The surface this nanobody covers on CysO-cysteine peptidase, from Planctomycetia, consists of a helix, a short stretch of strand and the loops around them. All structures here are predicted, and every verdict on binding is computed from their interfaces rather than measured.

Target: MGTPSYRPEGFAAPLEIPADVVEAMVAHCQREAPLECCGLLGGEPPRVSSFHPLRNAAASPTRYDADPRDLIAAVVDLRRRGAEILAIYHSHPRWAAVPSATDLRENHYGAVPRIIVSLLTEPPDVRVWRLEPESYEELAWSVVQPAGTALHDPHRAE

Starting nanobody: QVQLVESGGGLVQAGGSLRLSCAASGITDENSVMGWYRQAPGKERELVAGIDLGNDGKYYADSVKGRFTISRDNAKNTVYLQMNSLKPEDTAVYYCAAYEFGPKVKEYWGQGTQVTVSS

Predicted starting complex, target first:
């Protein structure tokens, strides 16, 4: 389980995700199972500071299309914060946290890191990837302590 | 440099139709979402329709569902808003906006085009 070393050129530092954001992201994916879910994580590299769940317009257990209104709302919020998109996540309710051919073919987010949350195991497996048209590379990431960031978390409001 | 150029606005009678166009130059299709906003006098600007240029996903505000259709010309980075069954309350300045993904989201706006629906 070695974490790849930081790559100083052309690559972001290992993504740092607060524990409460990881929990919120996983909970969102579990609530939507058996359908795929998706969302954005925002912040200032390398630290995630915001969580933006998106509706899956495909309503499918094997693919996702982010709802455009939710997507626009999330990017407007990020711009107002002066923040960046640090990752896009989606779930694999019944498959490993490894990019599928569909994930590569339908990637419309460029080099933005992709988080895949697999619900195949308990606890869920969370892995981060850089997607290319015909290949992928796993990226290092870490869980960090919450910084007191106010997050919208629909799963905590149950 | 990204430019958004709207056209197709004008004066139309209630029940009529207009088609707005937004020609986008310099934008990257695969990493962009585009939308049409409108702002009536004394009102907040509202998003009425949106399209994800990467996967062709579409959004419509409840007030325009069934009457407005957003579409695009894949060859030209041009987005259209077909507006049918127009009502006086659709009167507004219509703005095209684009959001280009990257580490930082880039936001672009057109100058707006007036739509006036008379009874």
């Amino acid at each position: 389980m070695g974490t790849p070393s930081y790559r100083p050129e052309g690559f972001a530092a290992p993504l740092e995700i607060p524990a409460d954001v990881v929990e919120a992201m996983v909970a969102h994916c579990q609530r939507e199972a058996p359908l795929e879910c998706c969302g954005l994580l925002g912040g200032e590299p390398p630290r995630v500071s915001s969580f933006h769940p998106l509706r899956n317009a495909a309503a499918s257990p094997t693919r996702y299309d982010a709802d455009p209104r939710d997507l626009i709302a999330a990017v407007v919020d990020l711009r107002r914060r002066g923040a960046e998109i640090l990752a896009i996540y989606h779930s694999h309710p019944r498959w490993a946290a490894v990019p599928s051919a569909t994930d590569l073919r339908e990637n419309h987010y460029g080099a933005v890191p992709r988080i895949i949350v697999s619900l195949l195991t308990e606890p869920p497996d969370v892995r981060v990837w850089r997607l290319e048209p015909e290949s992928y590379e796993e990226l290092a990431w870490s869980v960090v302590q919450p910084a007191g960031t106010a997050l919208h978390d629909p799963h905590r409001a149950e | 440099q990204v430019q958004l150029v709207e056209s197709g606005g004008g004066l139309v009678q209630a029940g009529g139709s207009l088609r707005l166009s937004c020609a986008a130059s310099g934008i990257t299709d695969e990493n962009s979402v585009m939308g049409w906003y409108r702002q009536a006098p004394g009102k907040e600007r509202e998003l009425v329709a949106g399209i994800d240029l990467g996967n062709d996903g579409k959004y419509y505000a409840d007030s325009v569902k069934g009457r407005f259709t957003i579409s695009r010309d894949n060859a030209k980075n041009t987005v259209y808003l077909q507006m049918n069954s127009l009502k006086p309350e659709d009167t507004a300045v219509y703005y095209c906006a684009a959001y280009e993904f990257g580490p930082k989201v880039k936001e672009y706006w057109g100058q707006g085009t007036q739509v006036t629906v008379s009874s």

Numbering runs sequentially along each chain and follows no antibody scheme. At the start, binder residues V33, L47, Y99, F101 and V105 cover a hydrophobic patch that includes the target's L71, I72, V75 and I85. Binder N55 hydrogen-bonds to target D65, and binder E107 forms a salt bridge with target R79. Each step modifies the current lead, the best nanobody so far.

## Step 1

Problem: What follows from Y to K at position 59 in CDR2 and F to L at position 101 in CDR3?

Solution: The variant ranks lower, so the starting design stays. Binder Y59 lies against target R69, and F101 against target L71, V75, I85 and Y109. The variant cannot be placed reliably, but lysine may repel R69, and leucine may fill the hydrophobic patch less well.

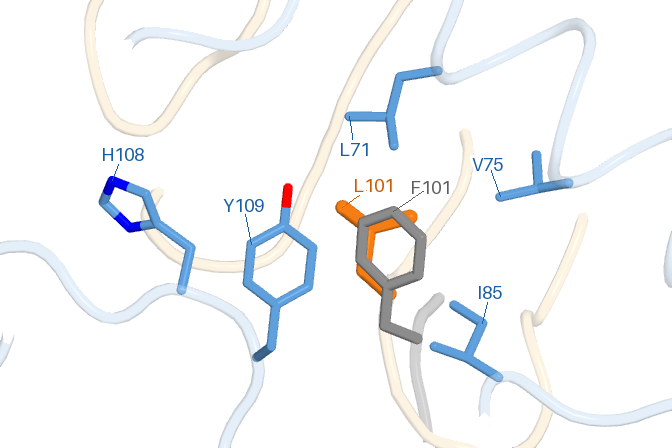
F to L at position 101, with the old side chain gray, the new one orange, and target L71, V75, I85 and Y109 blue. Throughout, dashed lines are the polar contacts of just the one model drawn; some don't hold up in repeat predictions, and the text doesn't count them.

## Step 2

Problem: How does CDR2 respond to D to N at position 52 and Y to N at position 59?

Solution: A large predicted gain makes this the current lead. Where tyrosine rested on target R69, N59 hydrogen-bonds to target D67 and fits against D67, P68 and R69. Binder V33 also reaches target P68, and framework L47 gains a backbone hydrogen bond to target R69. Position 52 makes only slight contact either way, though removing its charge near target D65 may help. Neither substitution can be credited alone.

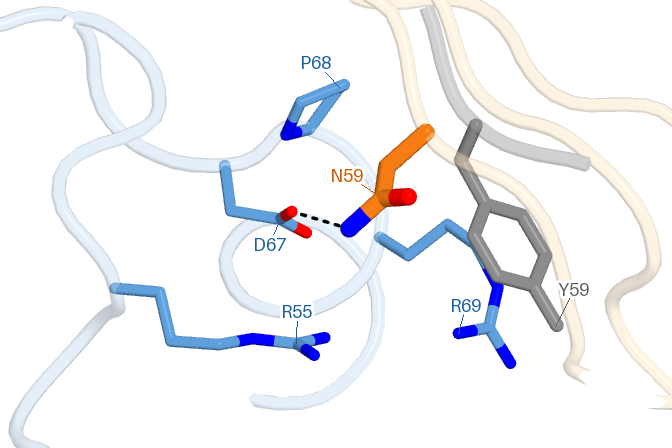
Y to N at position 59, beside target R55, D67, P68 and R69.

## Step 3

Problem: CDR2 takes G to E at position 50 and G to D at position 57. What happens?

Solution: The pair is predicted to weaken binding greatly and is dropped. Both glycines skim target P68, with G57 also near target D65. No dependable model of the complex emerges; the added side chains may crowd the helix or repel the target's acidic loop.

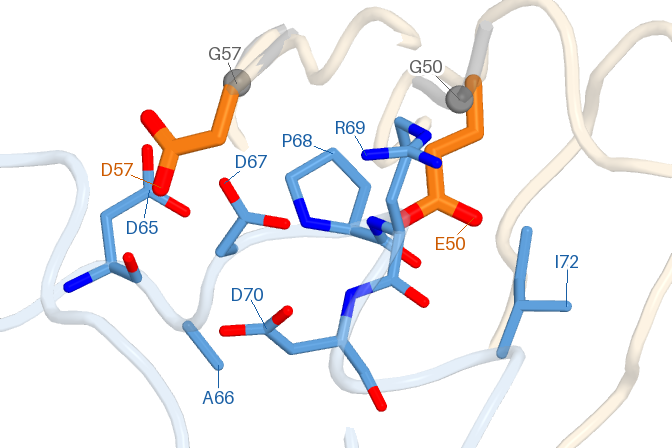
G to E at position 50 and G to D at position 57, overlaid on the earlier pose near target D65, D67, P68 and R69.

## Step 4

Problem: What comes of N to L at position 31 in CDR1 with G to N at position 50?

Solution: The variant underperforms badly in silico, leaving the current lead unchanged. Binder N31 rests on target H108, and G50 lies close to the target helix. The new arrangement is uncertain, but leucine may suit that polar loop poorly, or asparagine may be too large for position 50.

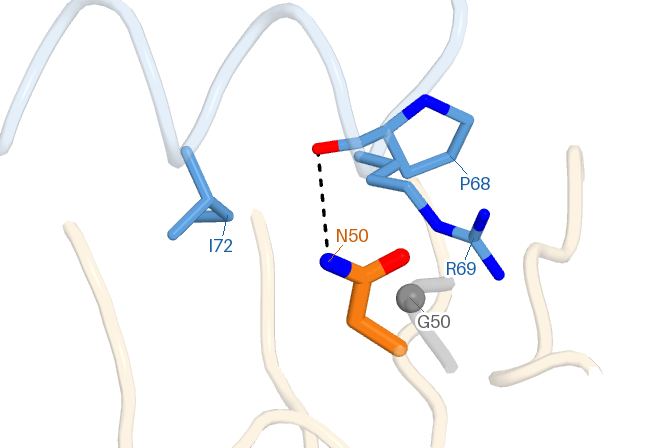
G to N at position 50, facing target P68, R69 and I72.

## Step 5

Problem: How does N to L at position 52 fare alone?

Solution: It brings a predicted loss, so N52 stays. Both side chains graze target P68, L71 and Y109, but leucine trades slight contact with target D65 and H108 for A66. A polar amide plausibly suits this partly polar spot better.

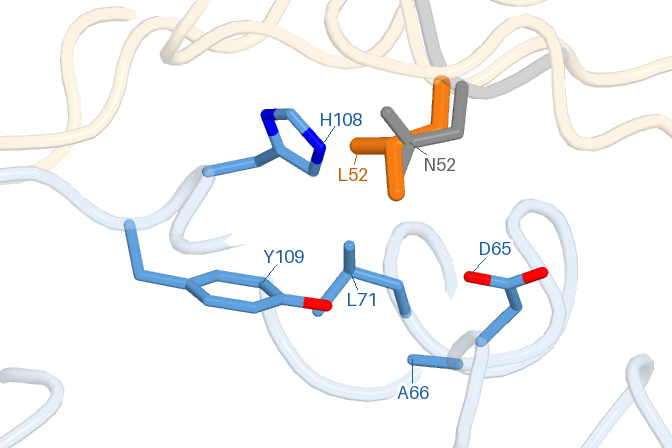
N to L at position 52, among target D65, A66, L71, H108 and Y109.

## Step 6

Problem: What is the effect of P to I at position 103 in CDR3?

Solution: The design ranks higher and becomes the current lead. Proline only brushes target E84, whereas isoleucine settles against target A111. The added nonpolar contact probably helps, although freeing the backbone from proline may also matter.

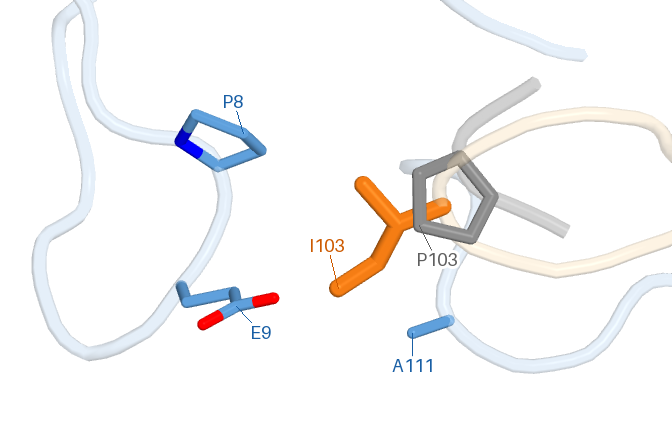
P to I at position 103, with target P8, E9 and A111.

## Step 7

Problem: Where does the design rank with E to Y at position 30 in CDR1 and N to F at position 59?

Solution: Far lower, and neither is kept. Position 30 retains its backbone hydrogen bond to target H108. F59 lies against target P68, R69 and I72 but cannot hydrogen-bond to D67, and the backbones of binder L47 and Y60 lose their bonds to target R69. This broken polar network is the likelier cause.

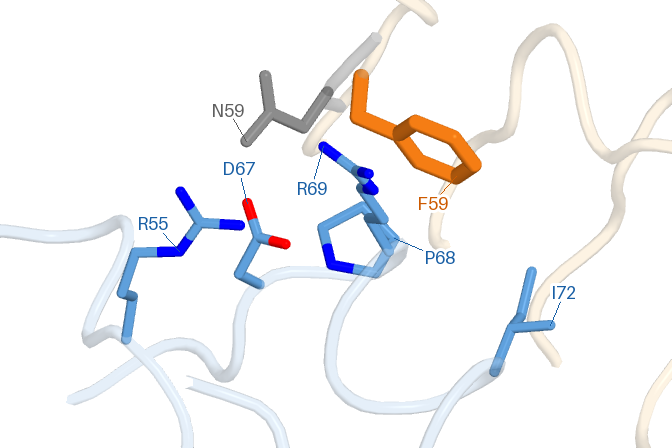
N to F at position 59, near target D67, P68, R69 and I72.

## Step 8

Problem: What do G to I at position 54 and K to N at position 58 do in CDR2?

Solution: They underperform in silico and are discarded. I54 presses on target H108, which glycine hardly reached, while position 58 stays marginal to target P68. Binder E30 loses its bond to H108, binder N31 shifts to target Y109 and G110, and binder Y60 loses its bond to target R69. The new contact seems to displace more useful ones.

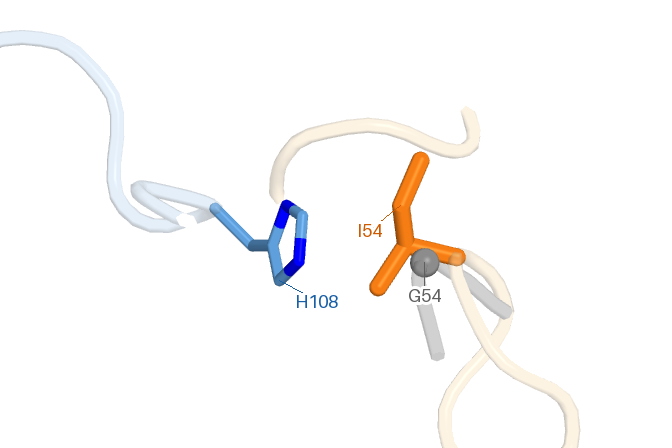
G to I at position 54, beside target H108.

## Step 9

Problem: What results from G to R at position 54 with K to I at position 104 in CDR3?

Solution: The predicted loss is large, and the current lead stands. The variant's placement is unresolved, but isoleucine cannot keep K104's salt bridge with target E84, and arginine may crowd target H108.

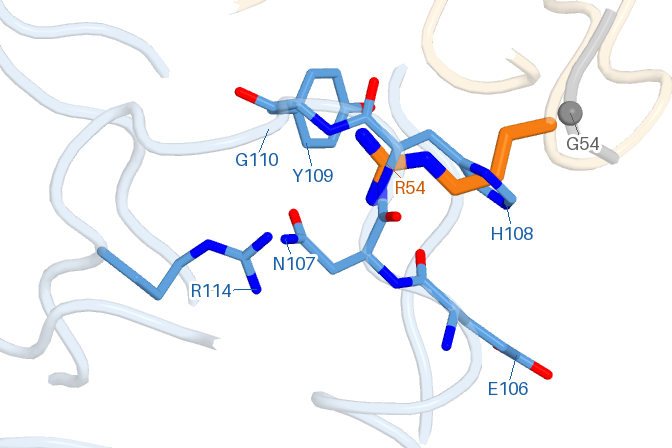
G to R at position 54, overlaid on the earlier pose near target N107, H108 and Y109.

## Step 10

Problem: CDR2 receives G to A at position 50 and N to S at position 55. How does it fare?

Solution: This pair outperforms the current lead in silico and is carried forward. Alanine nestles against target P68 and R69, which glycine only skimmed, and serine preserves the hydrogen bond to target D65. Binder Y60 loses its bond to target R69. The methyl group may fill a small gap, but its effect cannot be separated from serine's.

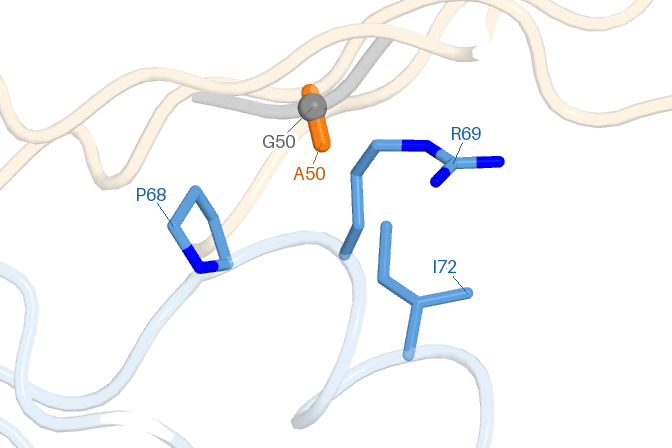
G to A at position 50, facing target P68, R69 and I72.

## Step 11

Problem: What about A to E at position 50 with G to E at position 57?

Solution: The variant ranks far lower and is set aside. It yields no trustworthy pose. Glutamate may not fit where A50 meets target P68 and R69, and, as in step 3, an acid at position 57 may repel target D65.

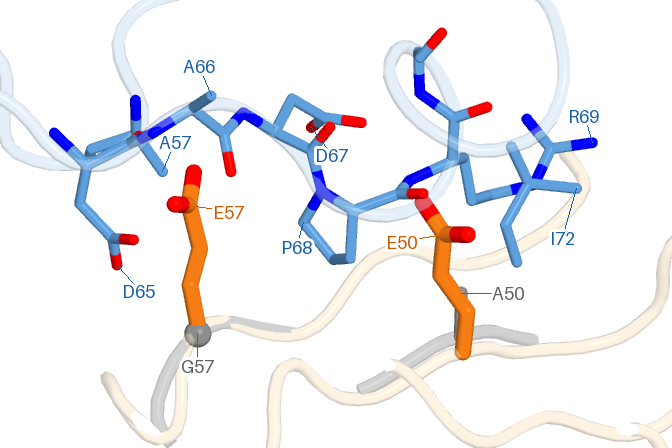
A to E at position 50 and G to E at position 57, overlaid on the earlier pose near target D65, D67, P68 and R69.

## Step 12

Problem: What does N to Y at position 52 do alone?

Solution: It is predicted to weaken binding, so N52 remains. In place of asparagine's light touches, tyrosine lies against target A66, P68, L71 and H108 and hydrogen-bonds to target Y109 and the A66 backbone. These richer contacts do not explain the loss.

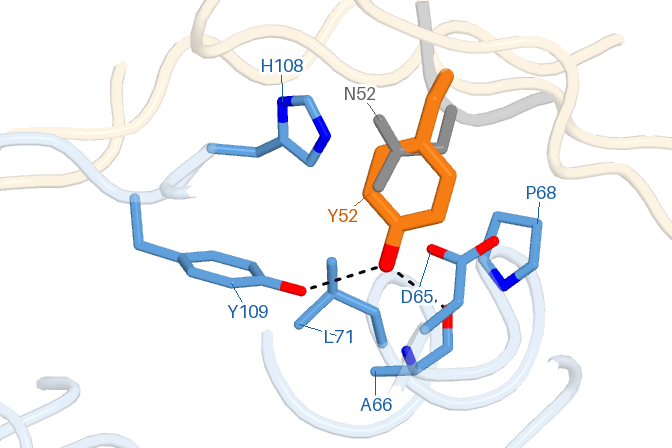
N to Y at position 52, among target A66, P68, L71, H108 and Y109.

## Step 13

Problem: How do S to D at position 55 and K to Y at position 104 affect the design?

Solution: They cause a large predicted loss and are rejected. D55 replaces a hydrogen bond to target D65 with a like charge beside it. Y104 still touches target E84 but forms no salt bridge. Both changes plausibly worsen the charge match.

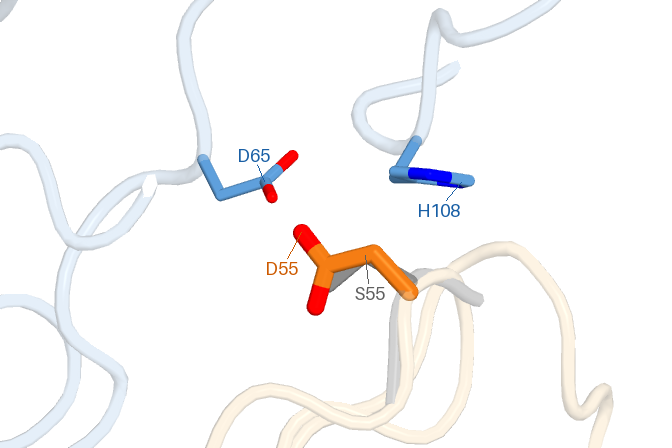
S to D at position 55, with target D65 and H108.

## Step 14

Problem: What follows from G to F at position 35 in CDR1 and I to Y at position 51 in CDR2?

Solution: The design ranks lower, and the current lead holds. F35 makes fuller contact with target I72, while position 51 still only grazes target P68. Binder N59 and Y60 gain contacts with the target helix, but V33 loses target P68, L47 its bond to target R69, and V105 target V75. The added bulk may shift how the nanobody sits.

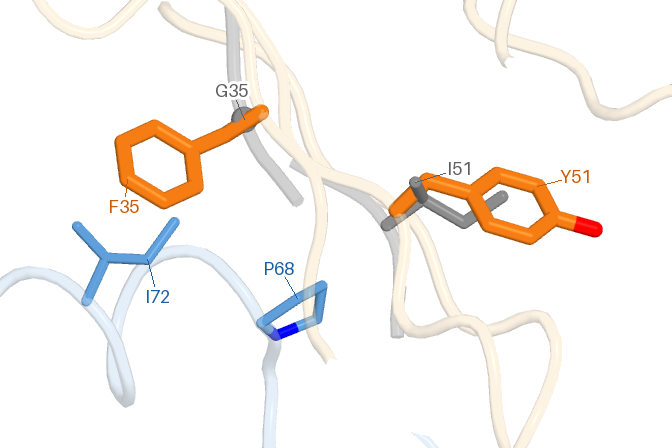
G to F at position 35 and I to Y at position 51, near target P68 and I72.

## Step 15

Problem: What happens with A to Y at position 50 and K to Y at position 104?

Solution: The pair underperforms severely in silico and is not kept. Without a reliable structure, the likely reasons are a ring too large for alanine's niche by target P68 and R69, and the loss of the charge that pairs with target E84.

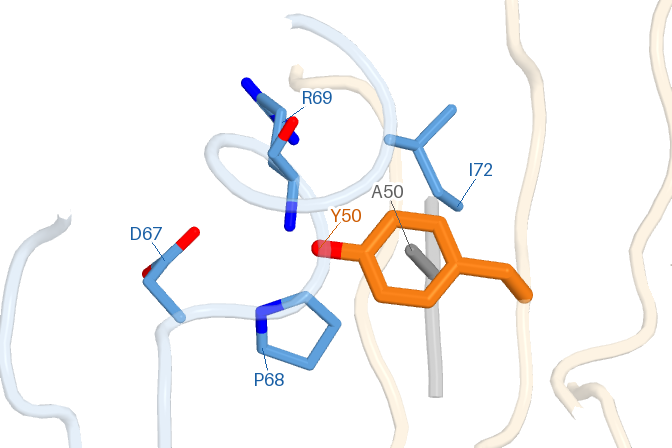
A to Y at position 50, beside target D67, P68, R69 and I72.

## What the predictions favor

The best design carries the substitutions from steps 2, 6 and 10 and ranks far higher than the start, with a confidently predicted interface.

Final nanobody: QVQLVESGGGLVQAGGSLRLSCAASGITDENSVMGWYRQAPGKERELVAAINLGSDGKNYADSVKGRFTISRDNAKNTVYLQMNSLKPEDTAVYYCAAYEFGIKVKEYWGQGTQVTVSS

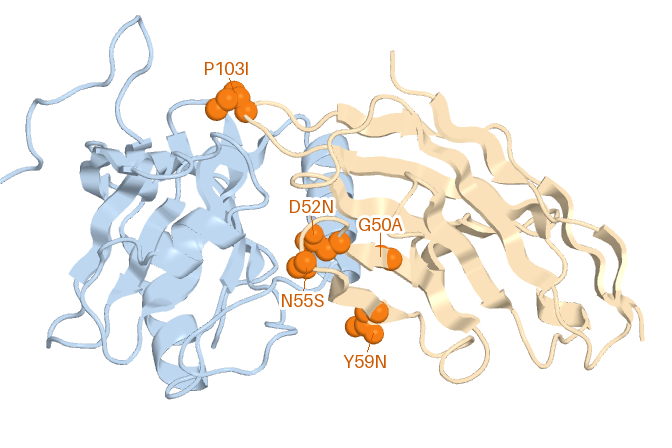
The final complex, with the target pale blue, the binder pale orange and side chains that differ from the start as orange spheres.

The predictions favor a hydrophobic center, with binder V33, L47, Y99, F101 and V105 covering target L71, I72, V75 and I85, and binder I103 reaching target A111. Around it they favor short polar side chains and complementary charges: binder S55 and N59 hydrogen-bond to target D65 and D67, while binder K104 and E107 pair with target E84 and R79. Binder E30 and N31 hold target H108.

At binder position 52, asparagine outranks both leucine and tyrosine. Paired substitutions suggest, less directly, keeping position 50 as small as alanine and retaining glycine at 35, 54 and 57. They also argue against acids near target D65, an aromatic ring at binder position 59, and removing the positive charge at binder position 104.